# Recognition of a Helicobacter mRNA interferase by a minibinder

The target is an mRNA interferase from Helicobacter.

Target sequence: MIAKKYTPDLGDVVSLDFIPSEETNTSEANPQEAKDIKPKQRLAVVLSPITYNKASGLCVCVPITSQIRDYPFEVPITLKTKMMILADQIKSVDFAQRNATPITKIHISKIYQIKKLLASLLGLQFALN

Starting binder sequence: NSEAEVEAELKKAEEAVLEAVDFVYINGSSPESERKFTRAVKKVEYLEKLIANGDPESEAFKDAKEELEALKEILKEIKAKLAQ

Folding the sequences together gives this model.
């Protein structure tokens, strides 16, 4: 009886292990954050389809934050509280290594908003009339 | 049950709309894009009927109704692109 391993799919909100102090290259490290060597859990939205994720062992995702900064690439989302998807902070992660855990699934309308922002960022033009 | 049904039909409508969006923006106006668009419209129309006959106080139906309106706006946008 081997439990089926979770494979992320497009639109899944997942919890991932992240080590924020290891990814920060600021001029000043926060000493309290430097003491937190244990992985922190972070929320992210999966943007890559399950067929890619299953074949590669990777998923492409964008983070979710509770910090609202009036930033052009924020897409609002309400989970338990109002939060923001940071559409421009794309990561490719090994979802098994990061202990990906499903939380919920966002609607396709949010994925469409993220895609439009990414198209704008990458200089791809949607010709909408 | 009716909540499970609306959730399943919402998922089908969302998948059809996403497929239509991808096809239209990658391939432009074509017989295949028109077929994907038509299929998405039919799925959205079926979902709309299901919601209209359901429990307006159910959280699943409220959630589906909000997404239905967003899906209709997306279809309007890609219909305009197909007309180019």

All structures and effects on binding described here are computed predictions, not laboratory measurements.

## Trial 1: L71A

L71A appears to improve predicted binding. Neither leucine nor alanine at this helix 3 position keeps a contact with the target, so the benefit probably comes from an accompanying shift in pose.

Binder Lys11 gains a salt bridge to target Asp9, and binder Val17 meets target Ile108. In exchange, binder Glu14 loses its hydrogen bonds, binder Tyr25 leaves target Phe126, and binder Glu15 approaches the like-charged Asp9. L71A enters the working design.

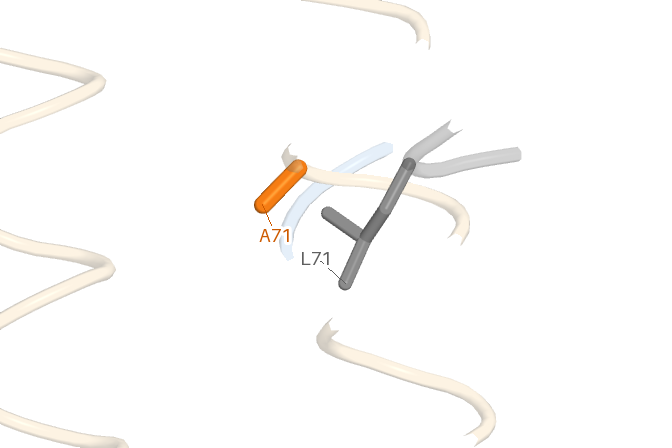
L71A, with no target residue near enough to draw; close-ups show old side chains in gray, new ones in orange and target residues in blue. Throughout, dashed lines are the polar contacts of just the one model drawn; the text goes by what most predictions agree on, which may be fewer bonds.

## Trial 2: E67F

With E67F present, the binder's hold is predicted to loosen sharply. Glu67, on binder helix 3, hydrogen-bonds to the target's His107 and Ile108 backbone, where a loop enters a helix. Phenylalanine rests against Ile108 but makes neither bond, suggesting that nonpolar contact cannot replace a carboxylate here. The edit is dropped.

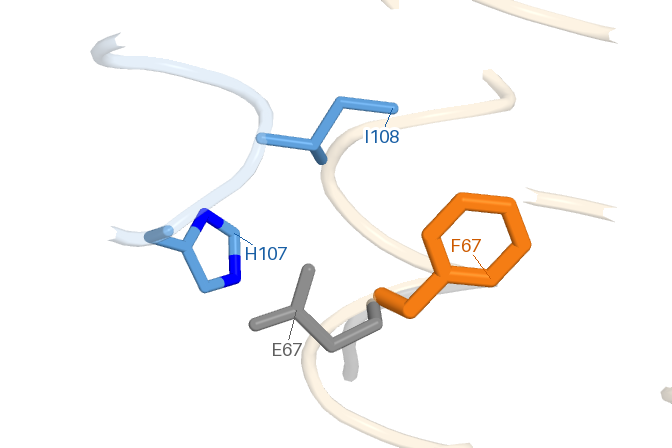
E67F beside target His107 and Ile108.

## Trial 3: E15Y+A70D

Against the working design, E15Y+A70D likely wins on predicted binding. On binder helix 1, Tyr15 replaces a like-charge encounter with a hydrogen bond to target Asp9. It also lies against target Leu10 and Pro49 and bonds to the Ile50 backbone.

On binder helix 3, Ala70 only grazes the target, whereas Asp70 hydrogen-bonds to target His107 and touches Ser109. Either edit could supply the gain, and both are kept.

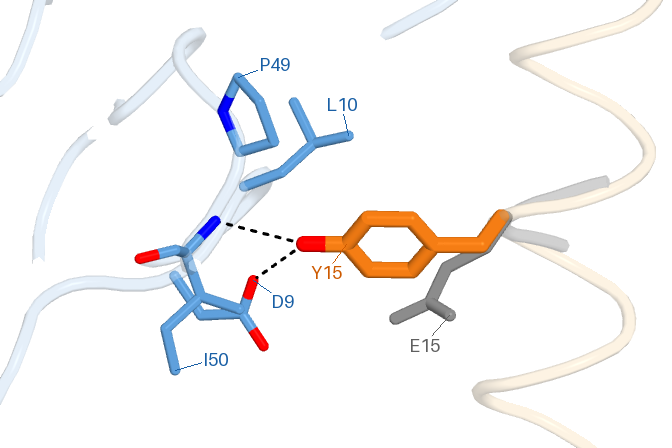
E15Y among target Asp9, Leu10, Pro49 and Ile50.

## Trial 4: Y25R+I74M

Y25R+I74M is expected to weaken the complex greatly. In the working design, Tyr25 covers target Lys116 and Ala119, while Ile74 sits against target Ile108 and Tyr112. The variant has no reliable pose. Arginine may be repelled by Lys116, or methionine may fit less snugly than isoleucine. Neither edit is kept.

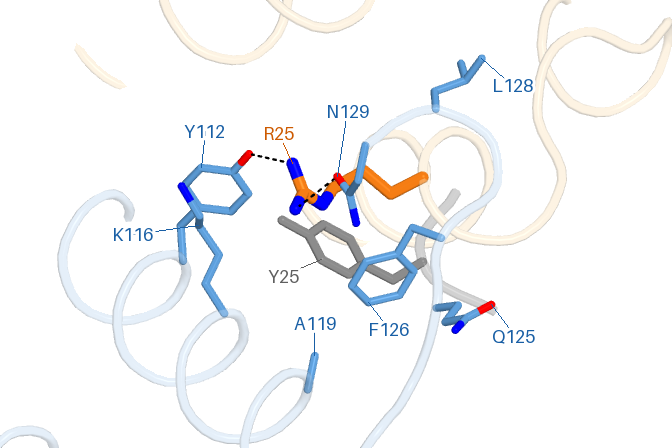
Y25R with target residues including Tyr112, Lys116, Ala119 and Phe126.

## Trial 5: K72L+I74A

K72L+I74A appears to impair modelled binding severely, and the binder can no longer be placed with confidence. Binder Lys72 has no lasting target contact, so the likelier cause is the shortening of Ile74, which bridges target Ile108 and Tyr112. The paired change cannot prove this. Both edits are dropped.

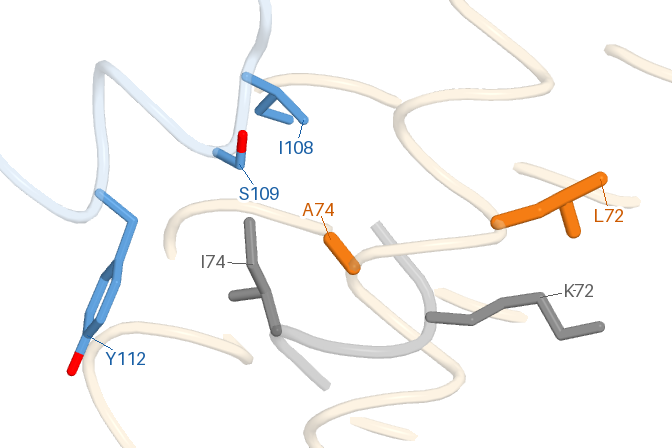
K72L+I74A near target Ile108, Ser109 and Tyr112.

## Trial 6: I26F+E67V

With I26F+E67V in place, the predicted hold loosens greatly. Binder Phe26 reaches target Leu124, where Ile26 has no steady partner. Binder Val67, however, only brushes target His107 and Ile108, losing glutamate's hydrogen bonds, and binder Asp70 loses its bond to His107. These polar losses plausibly outweigh the new packing. The pair is set aside.

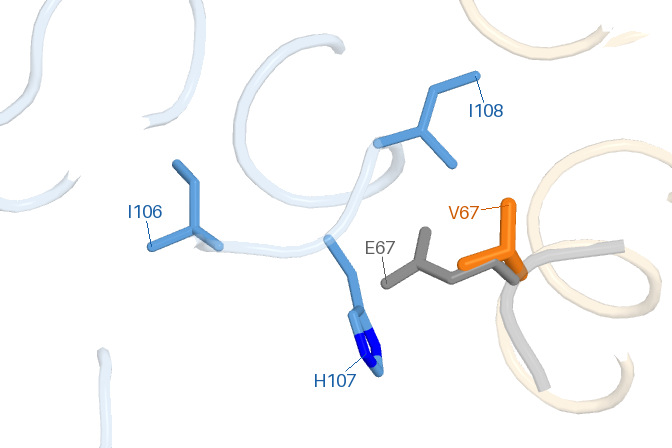
E67V beside target Ile106, His107 and Ile108.

## Trial 7: E77V

Against the working design, E77V likely loses on computed binding. Glu77, on binder helix 3, forms a salt bridge with target Lys116 and both touches and hydrogen-bonds to target Tyr112. Short, uncharged valine barely reaches that tyrosine. A new bond from binder Tyr25 to Tyr112 apparently fails to compensate, and Glu77 stays.

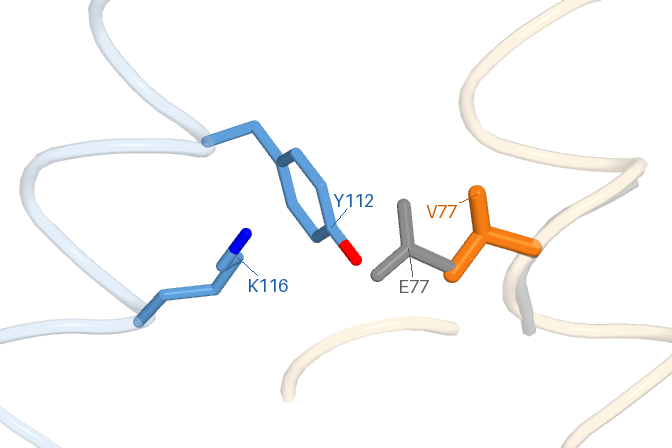
E77V facing target Tyr112 and Lys116.

## Trial 8: N27F+G28F

N27F+G28F is expected to weaken the complex severely. Binder Asn27 and Gly28, at the end of helix 1 and the start of the next loop, make no persistent target contact, and the variant's pose is uncertain. Contacts do not explain the loss, though bulky rings might disturb a turn that relies on glycine's flexibility. Both edits are dropped.

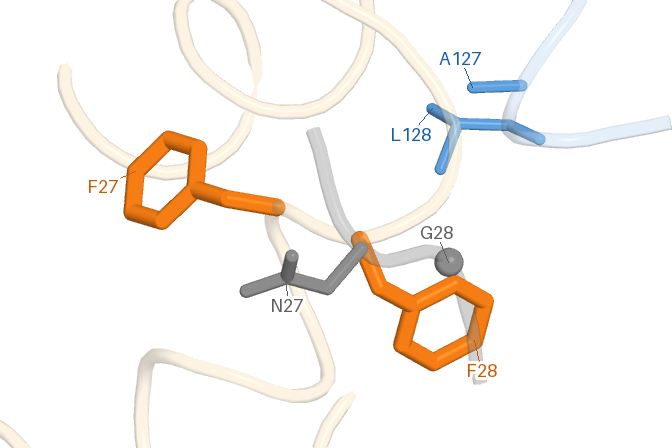
N27F+G28F laid onto the earlier pose, near target Ala127 and Leu128.

## Trial 9: E67D

E67D appears to leave predicted binding about the same. The shorter binder Asp67 keeps the hydrogen bond to target His107 but gives up packing there and the bond to the Ile108 backbone. Binder Asp70 also loses its His107 bond. This tolerance suggests that a carboxylate matters more than its exact reach. The working design retains Glu67.

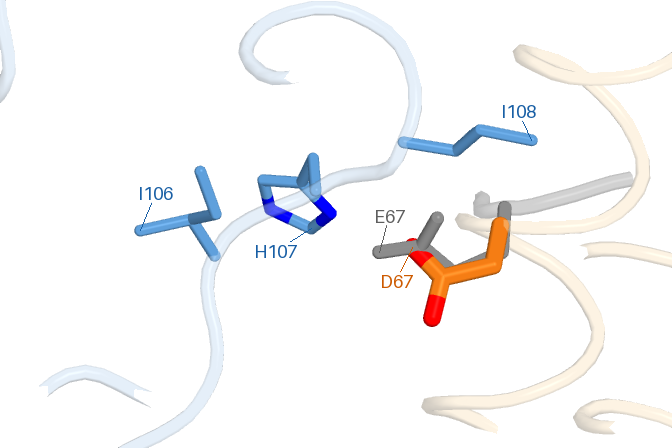
E67D beside target Ile106, His107 and Ile108.

## Trial 10: K11Q+Y15F

With K11Q+Y15F present, the hold is predicted to loosen. Neutral binder Gln11 cannot preserve lysine's salt bridge and merely grazes target Asp9. Binder Phe15 loses both tyrosine's hydrogen bonds and its packing against target Leu10 and Pro49, as though the hydroxyl holds the ring in place. Each edit's share is unknown, and neither is kept.

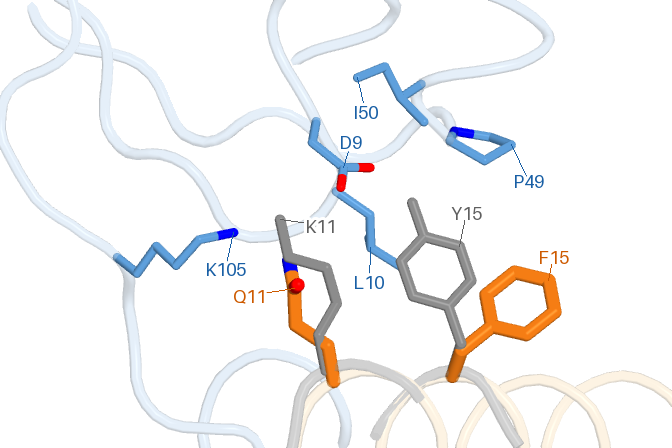
K11Q+Y15F with target Asp9, Leu10, Pro49, Ile50 and Lys105.

## Trial 11: V24E

Against the working design, V24E likely loses heavily on predicted binding. Binder Val24 has no stable target contact, and the variant yields no trustworthy pose, so contacts offer no explanation. A charge here might upset the packing of helix 1 within the binder. Val24 stays.

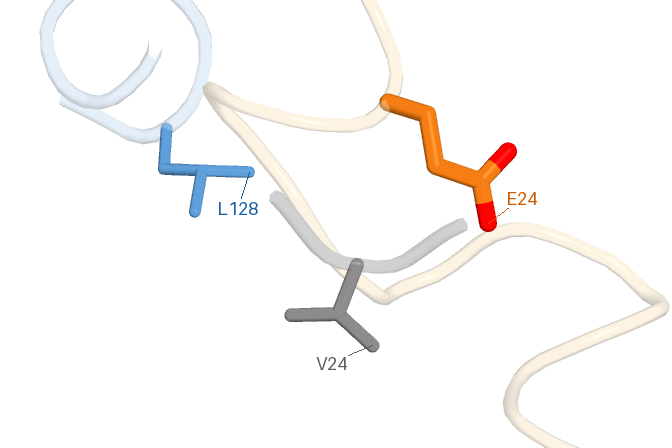
V24E laid onto the earlier pose, near target Leu128.

## Trial 12: Y25N

Y25N is expected to weaken the complex. Binder Asn25 touches target Phe126 but abandons tyrosine's contacts with target Lys116 and Ala119. A small polar amide probably covers this helix face less well than a broad ring. The edit is dropped.

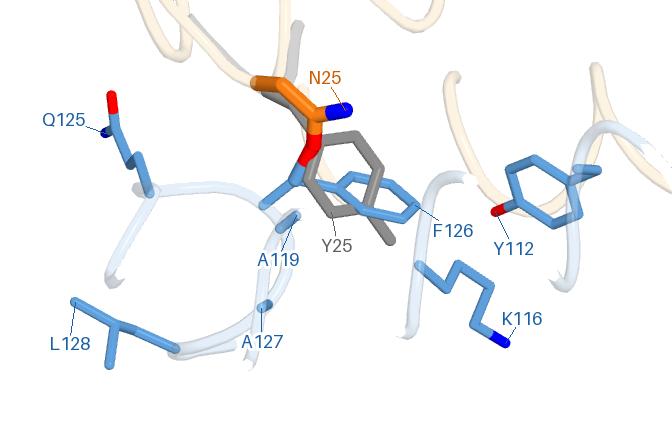
Y25N with target residues including Tyr112, Lys116, Ala119 and Phe126.

## Trial 13: D22R+E77D

D22R+E77D appears to impair computed binding greatly. In the working design, Asp22 and Glu77 form salt bridges with target Lys115 and Lys116, respectively. Arginine reverses the first charge, and aspartate shortens the reach of the second. Both bridges may suffer, but the variant's pose is too uncertain to tell. The original acids remain.

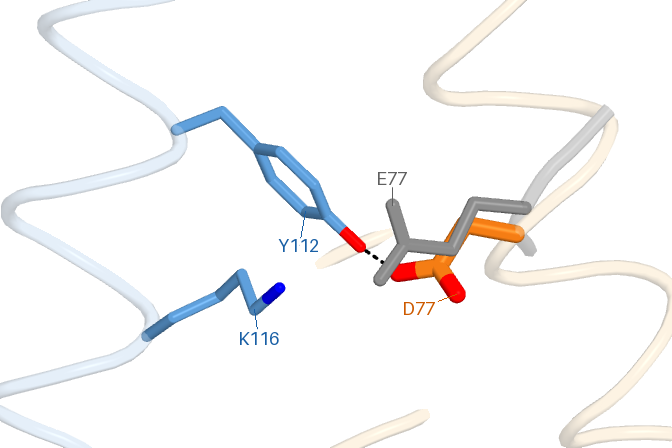
E77D facing target Tyr112 and Lys116.

## Trial 14: L18Q+E67V

Once L18Q+E67V is introduced, the modelled hold loosens sharply. Binder Leu18 nestles against target Ile108, Ile111 and Lys115. Glutamine still meets both isoleucines, adds target Leu10 and hydrogen-bonds to Lys115, while binder Tyr25 and Gly28 gain backbone bonds to target Gln125.

Binder Val67 again lacks glutamate's hydrogen bonds. Its recurrence in a large loss makes it the main suspect, although placing an amide among nonpolar groups may also be costly. Neither edit is kept.

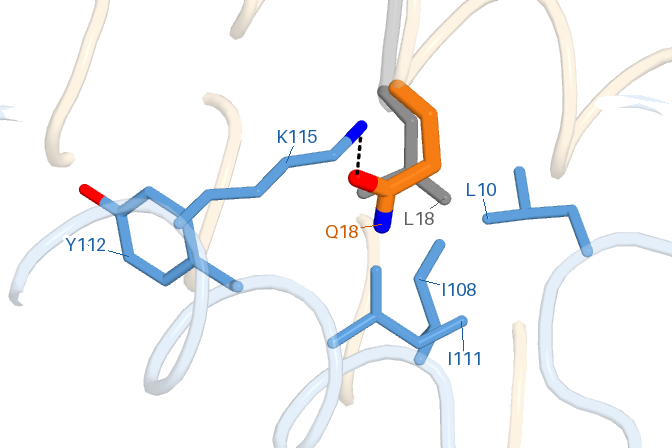
L18Q among target Leu10, Ile108, Ile111, Tyr112 and Lys115.

## Trial 15: Y15F+E67S

Against the working design, Y15F+E67S likely loses on predicted binding. Binder Phe15 again disengages from the target, and binder Lys11 loses its bridge to target Asp9. Binder Ser67 only skims target His107 and Ile108, probably being too short to reproduce glutamate's bonds. Either site could account for the decline, and both edits are dropped.

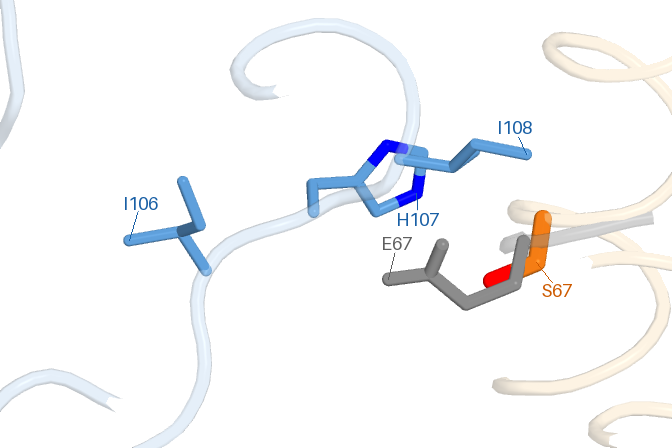
E67S beside target Ile106, His107 and Ile108.

## Trial 16: E14I+I74E

E14I+I74E is expected to weaken the complex greatly. Binder Glu14 pairs with target Lys105 and touches Ile108, and isoleucine removes its charge. Binder Glu74 brings a charge to the position facing target Ile108 and Tyr112, where shedding water would probably be costly. With no dependable pose, the cause remains open. The pair is set aside.

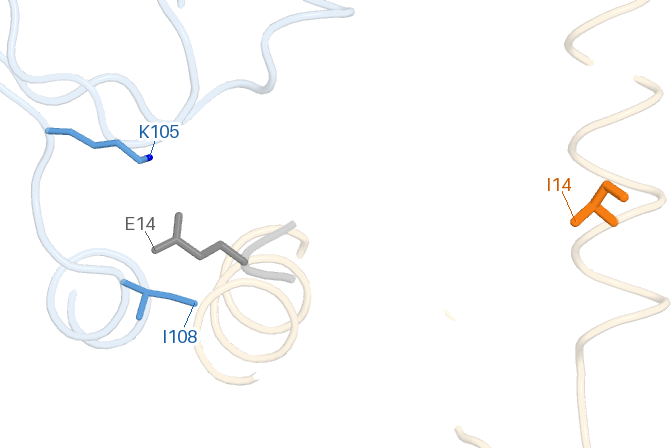
E14I laid onto the earlier pose, near target Lys105 and Ile108.

## Trial 17: E14K+Y25F

E14K+Y25F appears to improve predicted binding. Binder Lys14 gives up the bridge to target Lys105 but stays against Ile108. Binder Phe25 keeps target Lys116 and Ala119 and adds Tyr112 and Lys115, while binder Glu67 and Asp70 lose their hydrogen bonds to target His107. Broader ring packing may outweigh these losses, though neither edit is tested alone. Both are kept.

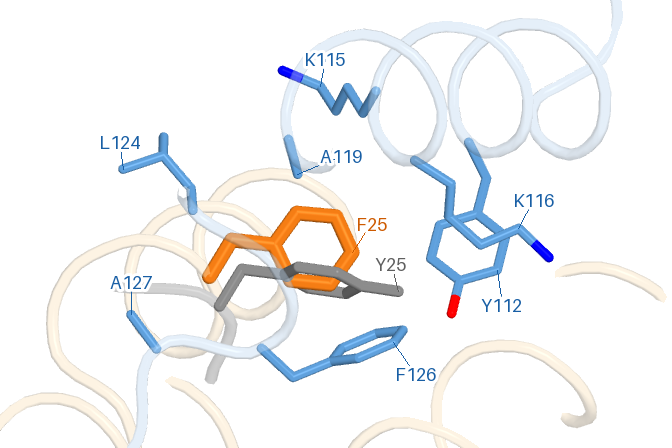
Y25F with target residues including Tyr112, Lys115, Lys116 and Ala119.

## The resulting design

The best design carries E14K+E15Y+Y25F+A70D+L71A. It is predicted to bind far better than the starting binder, with a confidently modelled interface.

Final sequence: NSEAEVEAELKKAKYAVLEAVDFVFINGSSPESERKFTRAVKKVEYLEKLIANGDPESEAFKDAKEELEDAKEILKEIKAKLAQ

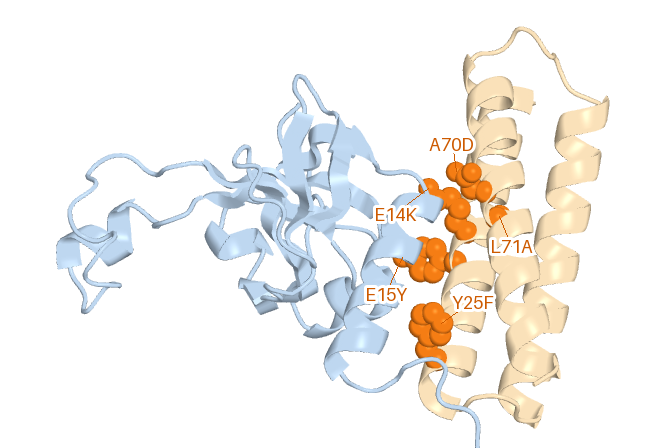
The final complex, with the target pale blue, the binder pale orange and side chains that differ from the start as orange spheres.

## What the target wants from a binder

The predictions favor a nonpolar center over the target helix bearing Ile108 and Tyr112, supplied by binder Val17, Leu18, Val21 and Ile74 and an aromatic ring at position 25.

Around it they favor complementary charges: binder Lys11 opposite target Asp9, and binder Asp22 and Glu77 opposite target Lys115 and Lys116. Binder position 67 does best with glutamate or aspartate near target His107, and binder Asp70 offers target Ser109 a hydrogen bond. At binder position 15, tyrosine provides both packing and polar bonds, whereas phenylalanine holds neither.

The predictions disfavor removing the acid at binder position 67 or 77 and replacing the ring at 25. Every variant that replaces binder Ile74 also fares badly, though always alongside another edit. Binder positions without target contacts matter too: alanine is favored over leucine at 71, while glutamate at 24 and paired phenylalanines at 27 and 28 are best avoided.